The target is RNA 2',3'-cyclic phosphodiesterase from Alphaproteobacteria.

Target sequence: MIRLFTAIAIPPEIGQGLLPRQHGIEGARWRPLEAFHITLRFVGDVQEPAADDLDEALAEISAPAFDLELARVGHFGEGADIHAVWAGVEDSAPLRRLQKAHESAARAAGLKPETRVYTPHVTLAYLKKPAVPEVGAWIQTHNLLRSPTFHVDRFGLYSSWQTSAGSVYRLEREYPLL

Starting minibinder sequence: MSLEERLRAYIRRLFGENPKVKRPSFKEGDKIVEKIIKENGKKVDEELQRKARVEFYRIFDEIKREYKKQ

A model of the two together, with the target as the first chain:
Amino acid sequence: MIRLFTAIAIPPEIGQGLLPRQHGIEGARWRPLEAFHITLRFVGDVQEPAADDLDEALAEISAPAFDLELARVGHFGEGADIHAVWAGVEDSAPLRRLQKAHESAARAAGLKPETRVYTPHVTLAYLKKPAVPEVGAWIQTHNLLRSPTFHVDRFGLYSSWQTSAGSVYRLEREYPLL
Amino acid sequence: MSLEERLRAYIRRLFGENPKVKRPSFKEGDKIVEKIIKENGKKVDEELQRKARVEFYRIFDEIKREYKKQ
Repeated sequence: MIRLFTAIAIPPEIGQGLLPRQHGIEGARWRPLEAFHITLRFVGDVQEPAADDLDEALAEISAPAFDLELARVGHFGEGADIHAVWAGVEDSAPLRRLQKAHESAARAAGLKPETRVYTPHVTLAYLKKPAVPEVGAWIQTHNLLRSPTFHVDRFGLYSSWQTSAGSVYRLEREYPLL
Repeated sequence: MSLEERLRAYIRRLFGENPKVKRPSFKEGDKIVEKIIKENGKKVDEELQRKARVEFYRIFDEIKREYKKQ
């Protein structure tokens, strides 16, 4: 079994602009620079034949390179179940088309369809039962976030590994955009 | 020859022998990359093998596109 997801890596210079915002929520597990990414498709635990099928399907994706901007912030979960804060992504038709291609590749590899609406984001912290007013204040403080434009010319297949220090992501494959 | 040059040479030979060579599985790729690292005179460790594997598939796909244009 290997735990997989596909993603766009955040360029270091863009990620560095997010670091100063990583404070103001007690107990937050702020993600390190190297963990910043925009998930395209969560895959989960798969056996090697399914991972091979997914790799083959991903390698056949043909899509143009495009530019992105990060914009605004948000959270996942409500009340006591708030479990993440994130930087948002400015609406992008090329990104939505790429994500749809990843969904198709996952289905071609035999994975179950994703039923949730795709919400592109960069997770900045995981949270466990945070103080709701602190999350609200953090969002209000950072809601005008806008990154410089950055170029997306590739995507990756990553594995996720649990360590004593938390989740570690490893790049398994890299695929170019045109 | 650098490791990258050895990976590229190996892959070009695969396509020269069979332009429709199949993309290696995770297991097949691991074995190929390990072999090339050893032939390059380097010790195989997890980080070197992981980086070389990413490069192997990147180069494989690049050369595949060259052969599709022919």

All structures and binding outcomes here are computed predictions, with no measurements behind them.

## Round 1: Gln70Arg

If Gln70Arg is engineered into this binder, the target is predicted to find it an essentially unchanged partner. Position 70 is the binder's last residue, in a loop, and neither glutamine nor arginine makes lasting contact with the target from there. The starting design remains the incumbent, the best design so far and the one that receives the next mutation.

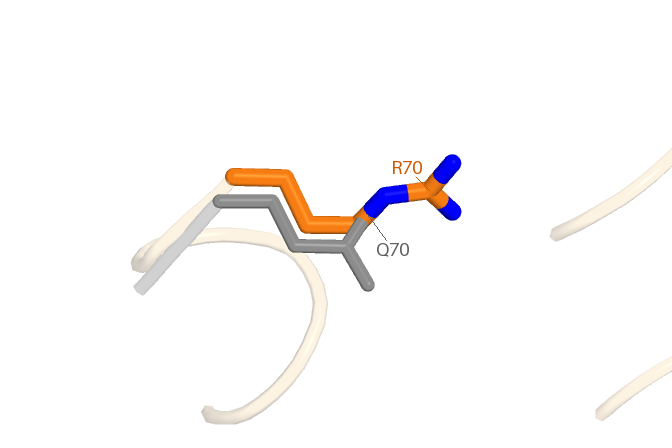
Gln70Arg, with the old side chain in gray and the new one in orange; target residues, blue in close-ups, are too distant to appear here. The close-ups each come from a single predicted structure, whose polar contacts are dashed; the description keeps to bonds found in a majority of the models.

## Round 2: Arg58Leu

If the binder undergoes Arg58Leu, its complex with the target is expected to form more readily. Arg58, in the binder's helix 3, has no stable partner on the target, whereas leucine grazes the target's Glu174 and Pro176. The contact is light, but a compact nonpolar side chain may suit the proline ring better than a long, charged one. Arg58Leu is carried forward.

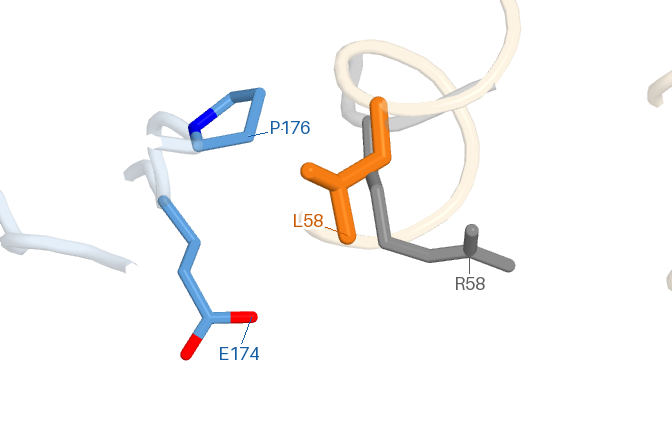
Arg58Leu beside the target's Glu174 and Pro176.

## Round 3: Tyr57Arg

With Tyr57Arg in place, predicted binding to the target is far weaker than for the incumbent. The binder's Tyr57, also in helix 3, lies against the target's Arg173 and hydrogen-bonds to it. The arginine variant cannot be placed reliably on the target, so its contacts are unknown. Repulsion between the new positive charge and Arg173 is a plausible cause. Tyrosine stays.

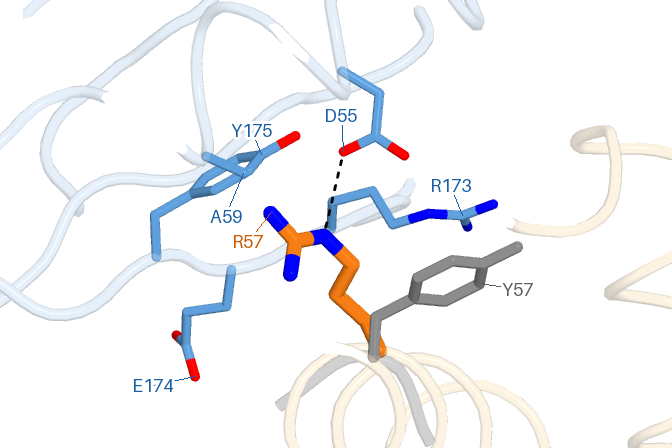
Tyr57Arg with the target's Asp55, Ala59, Arg173, Glu174 and Tyr175.

## Round 4: Asp61Thr

In terms of predicted binding, Asp61Thr is an improvement over the incumbent. Aspartate at this helix 3 position only brushes the target's Ala59, while threonine rests against the target's Pro176. Nearby, the binder's Leu58 gains contact with the target's Tyr175, and the binder's Arg65 now hydrogen-bonds to the target backbone at Ile61 and Pro176. The binder's Tyr57 loses its hydrogen bond to the target's Arg173.

Threonine removes a charge and supplies a methyl group, which probably helps this stretch of helix settle against the proline. Asp61Thr joins Arg58Leu in the incumbent.

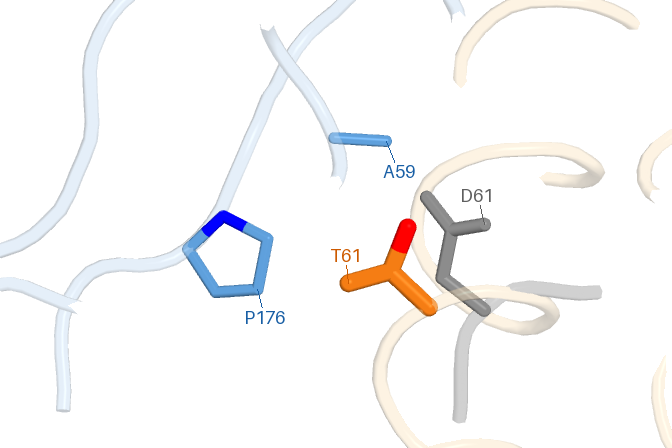
Asp61Thr near the target's Ala59 and Pro176.

## Round 5: Val54Trp

If Val54Trp is engineered into this binder, the target is predicted to find it a much looser partner. The binder's Val54, in helix 3, sits against Leu171 and Glu172 of a target strand. Tryptophan keeps only the Leu171 contact despite its larger surface, suggesting that the space between helix and strand is too tight for an indole ring. Valine is retained.

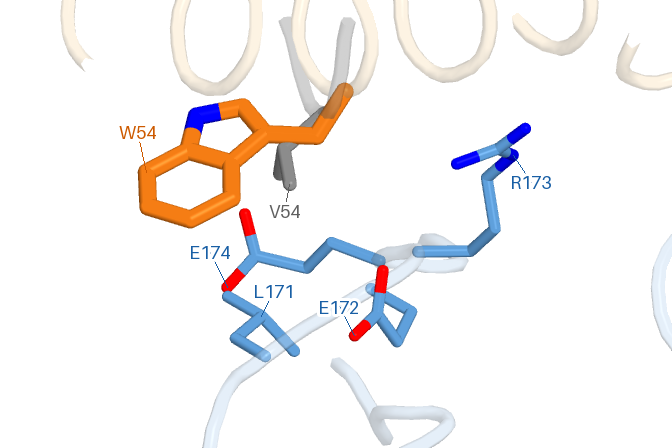
Val54Trp alongside target residues Leu171 through Glu174.

## Round 6: Tyr57Gly

If the binder undergoes Tyr57Gly, the complex is expected to form more readily. Tyrosine leans on the target's Arg173, whereas glycine only skims that residue and the adjacent Glu174. The new contacts appear elsewhere: the binder's Arg53 forms a backbone hydrogen bond with the target's Arg173 and no longer holds its own positive charge close to that arginine's. The binder's Val54 also extends its packing to the target's Arg173 and Glu174.

Glycine usually costs a helix some stability, but removing the ring appears to let helix 3 fit the strand more closely. Tyr57Gly is carried forward with Arg58Leu and Asp61Thr.

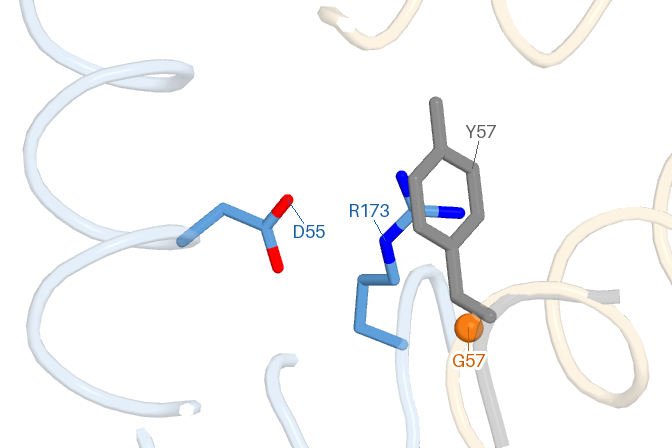
Tyr57Gly with the target's Asp55 and Arg173.

## Round 7: Ser25Thr

With Ser25Thr in place, modelled binding is about the same as for the incumbent. Ser25, in the binder loop just before helix 2, has glancing contact with the target's Asp52 and Arg173. Threonine sits more firmly against Asp52, but an extra methyl group beside a charged residue probably offers little. The mutation is not kept.

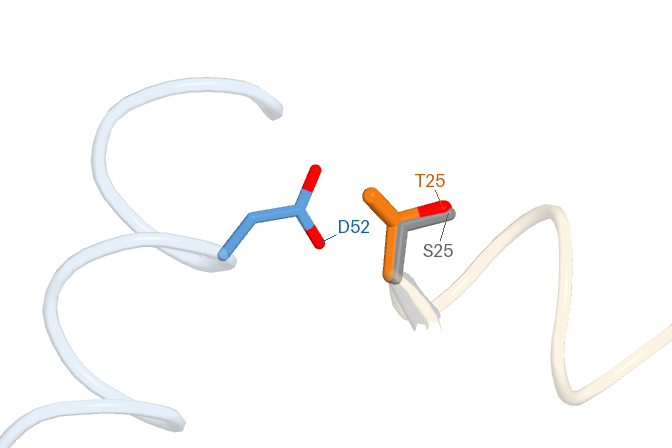
Ser25Thr next to the target's Asp52.

## Round 8: Lys43Glu

In terms of computed binding, Lys43Glu is neither a gain nor a loss relative to the incumbent. Neither side chain engages the target consistently from this binder loop, which may be why the charge reversal is tolerated. The binder's Leu58 loses contact with the target's Glu174, at no evident cost. The incumbent stands.

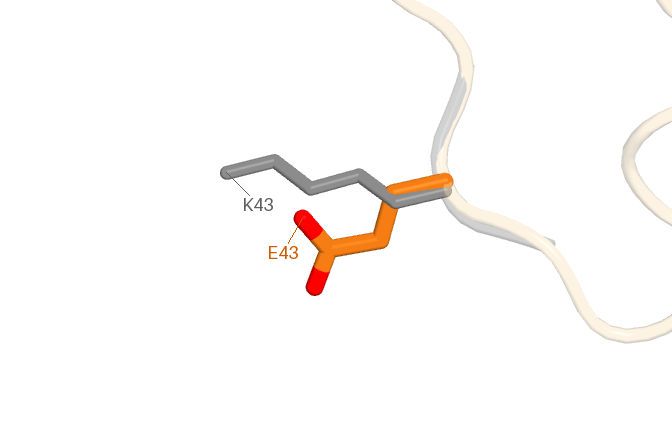
Lys43Glu, with no target residue near enough to be drawn.

## Round 9: Phe26Asn

If Phe26Asn is engineered into this binder, the target is expected to find it a far looser partner. From the binder's helix 2, Phe26 spans Ala51, Asp52 and Asp55 on a target helix and Glu172 and Arg173 on the target strand. It also makes a backbone hydrogen bond with Asp52.

The asparagine variant yields no trustworthy bound arrangement. A small polar amide presumably cannot replace the broad ring that bridges these parts of the target. Phenylalanine stays.

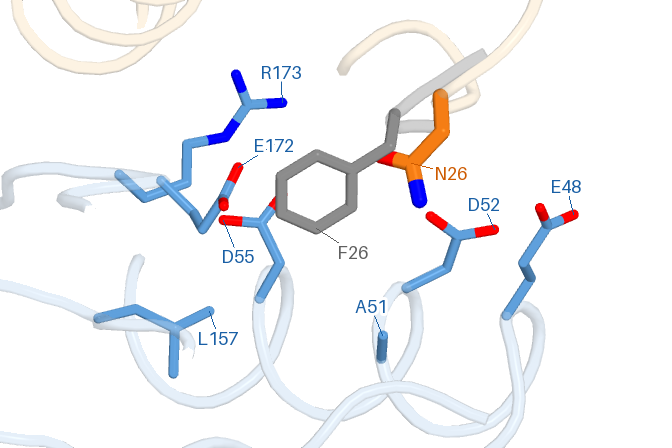
Phe26Asn, overlaid on the incumbent's pose, among target residues including Ala51, Asp52, Asp55, Glu172 and Arg173.

## Round 10: Gly57Gln

If the binder undergoes Gly57Gln, the complex is predicted to form much less readily. Glutamine restores packing against the target's Arg173, which glycine hardly reaches. However, the binder's Arg53 loses its backbone hydrogen bond with that arginine, and their positive charges come close again. The binder's Arg50 also loses its hydrogen bond to the target backbone at Leu171.

The binder's Arg23 does escape the nearby charge of the target's Arg173, apparently too little to compensate. Like tyrosine, glutamine seems to obstruct the close fit of helix and strand. Glycine is retained.

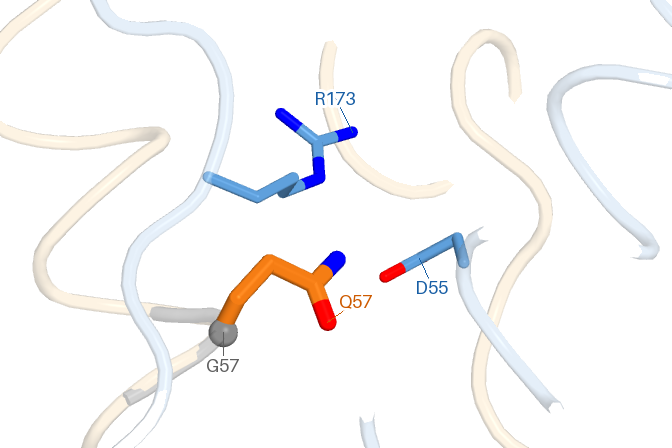
Gly57Gln with the target's Asp55 and Arg173.

## Round 11: Phe26Tyr

With Phe26Tyr in place, predicted binding is weaker than for the incumbent. Tyrosine keeps the backbone hydrogen bond with the target's Asp52 and still lies against Asp52 and Arg173, but gives up the target's Ala51, Asp55 and Glu172. The added hydroxyl likely shifts the ring out of a snug site, though this costs less than removing the ring altogether. The mutation is dropped.

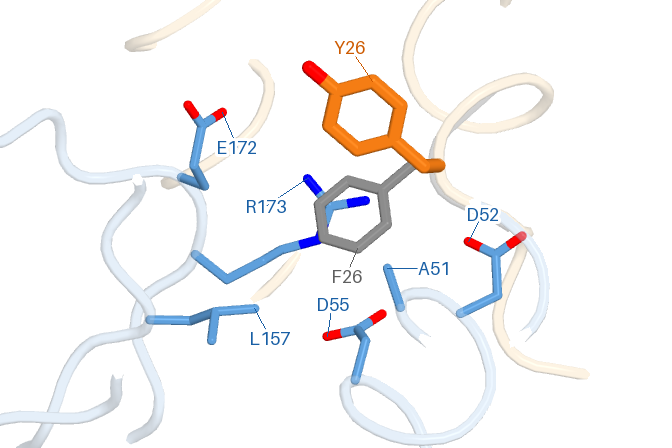
Phe26Tyr among the target's Ala51, Asp52, Asp55, Leu157, Glu172 and Arg173.

## Round 12: Arg23Lys

In terms of modelled binding, Arg23Lys is a large step backward from the incumbent. Arg23 reaches from a binder loop to lie along the target's Asp55 and Ala59, forming a salt bridge with Asp55. Lysine keeps the bridge but loses the packing, and both side chains sit near the like charge of the target's Arg173.

Elsewhere, the binder's Val54 parts from the target's Glu174, and the binder's Arg65 loses its hydrogen bond to the target backbone at Ile61. Charge alone appears insufficient, so arginine's length and flat guanidinium group may matter. Arginine stays.

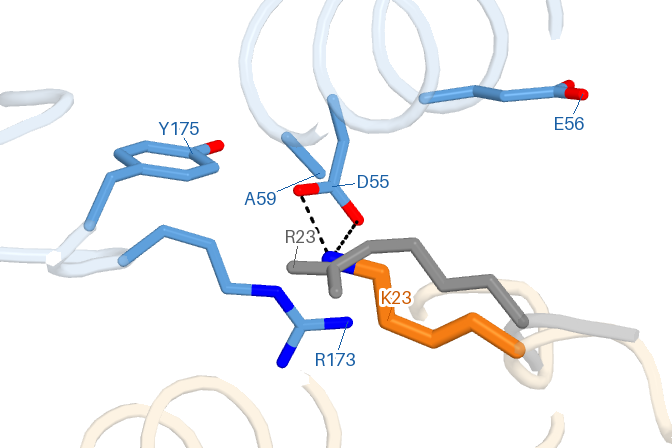
Arg23Lys with the target's Asp55, Glu56, Ala59, Arg173 and Tyr175.

## Round 13: Arg65Asn

If Arg65Asn is engineered into this binder, the target is predicted to hold it about as tightly as before. Arg65, in the binder's helix 3, hydrogen-bonds to the target backbone at Ile61 and Pro176 and rests on the target's Pro176 and Leu178. Asparagine only brushes the latter pair. The contacts do not explain why so little changes. The incumbent keeps arginine.

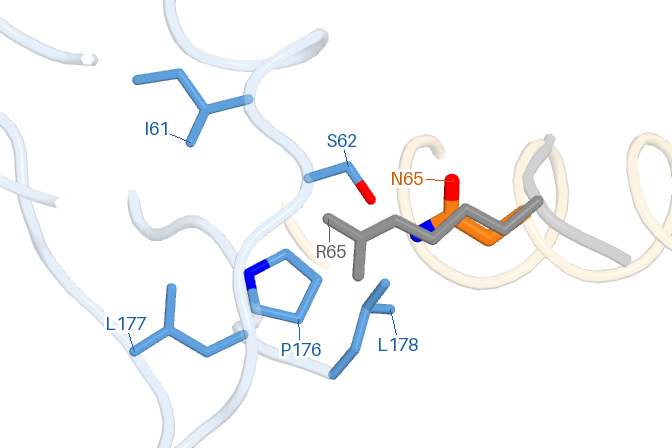
Arg65Asn near the target's Ile61, Ser62, Pro176, Leu177 and Leu178.

## Round 14: Arg23Ser

If the binder undergoes Arg23Ser, the complex is expected to form less readily. Serine is uncharged and short, and it retains only faint contact with the target's Arg173. The salt bridge and packing on the target helix disappear, as does the backbone hydrogen bond between the binder's Arg53 and the target's Arg173. These losses plausibly account for the decline, but not for why serine fares less badly than lysine. The mutation is not kept.

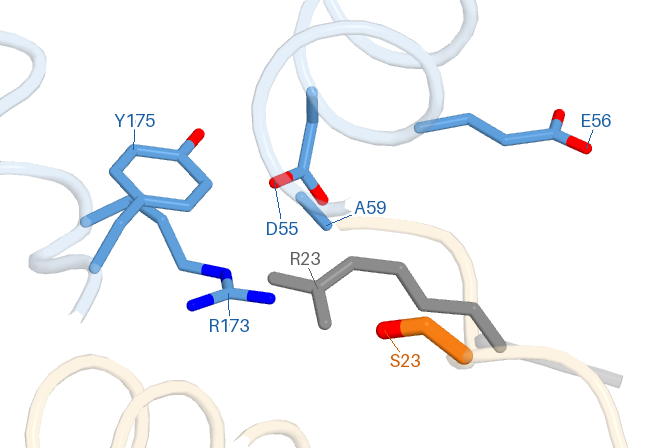
Arg23Ser with the target's Asp55, Glu56, Ala59, Arg173 and Tyr175.

## Round 15: Leu58Asn

With Leu58Asn in place, computed binding is weaker than for the incumbent. The binder's Leu58 covers the target's Glu174, Tyr175 and Pro176, while asparagine contacts only Glu174, to which it hydrogen-bonds. The binder's Val54 also slips off the target's Arg173, and the binder's Arg65 loses its bond to the target backbone at Ile61. The new polar contact seems a poor trade for nonpolar packing against the rings. Leucine stays.

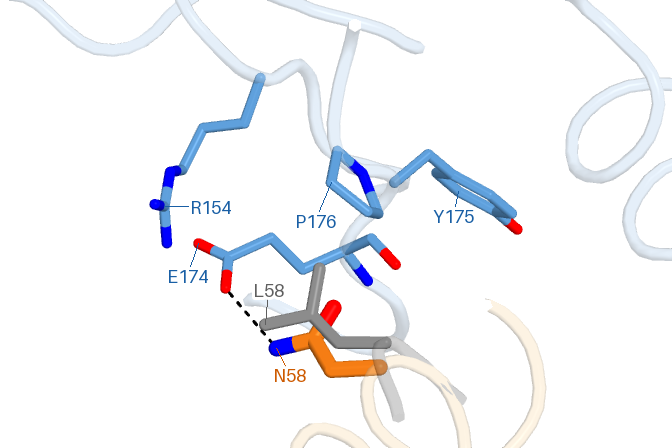
Leu58Asn beside the target's Arg154, Glu174, Tyr175 and Pro176.

## The final design

The best design overall is Tyr57Gly + Arg58Leu + Asp61Thr. It is predicted to bind far better than the starting design, and its interface is modelled with confidence.

Final sequence: MSLEERLRAYIRRLFGENPKVKRPSFKEGDKIVEKIIKENGKKVDEELQRKARVEFGLIFTEIKREYKKQ

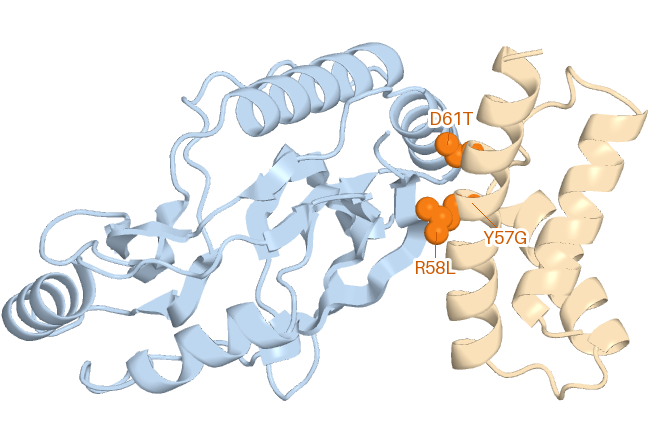
The final complex, with the target in pale blue, the binder in pale orange and the side chains that differ from the start as orange spheres.

## What this target wants from a binder

The predictions favor a binder helix lying close along the target from Leu171 to Pro176. On the binder, that means compact valine at 54, glycine at 57, nonpolar leucine at 58 and small, uncharged threonine at 61. They also favor binder Phe26 bridging the target's helix and strand, and binder Arg23 supplying both charge and packing at the target's Asp55.

Around this core, the binder's Arg50 and Arg53 hydrogen-bond to the target strand. Salt bridges pair binder Lys27 with target Glu48, binder Glu46 with target Arg170, binder Arg53 with target Glu172, and binder Lys64 and Lys68 with target Glu60. None of these binder positions is mutated here, so their individual worth is untested.

On the binder, the predictions argue against tryptophan at 54, long or bulky side chains at 57, asparagine or tyrosine at 26, asparagine at 58, and lysine or serine at 23. The substitutions tried at 25, 43, 65 and 70 make little difference. Overall, they favor side chains that let their neighbors fit closely, even at the price of a contact of their own.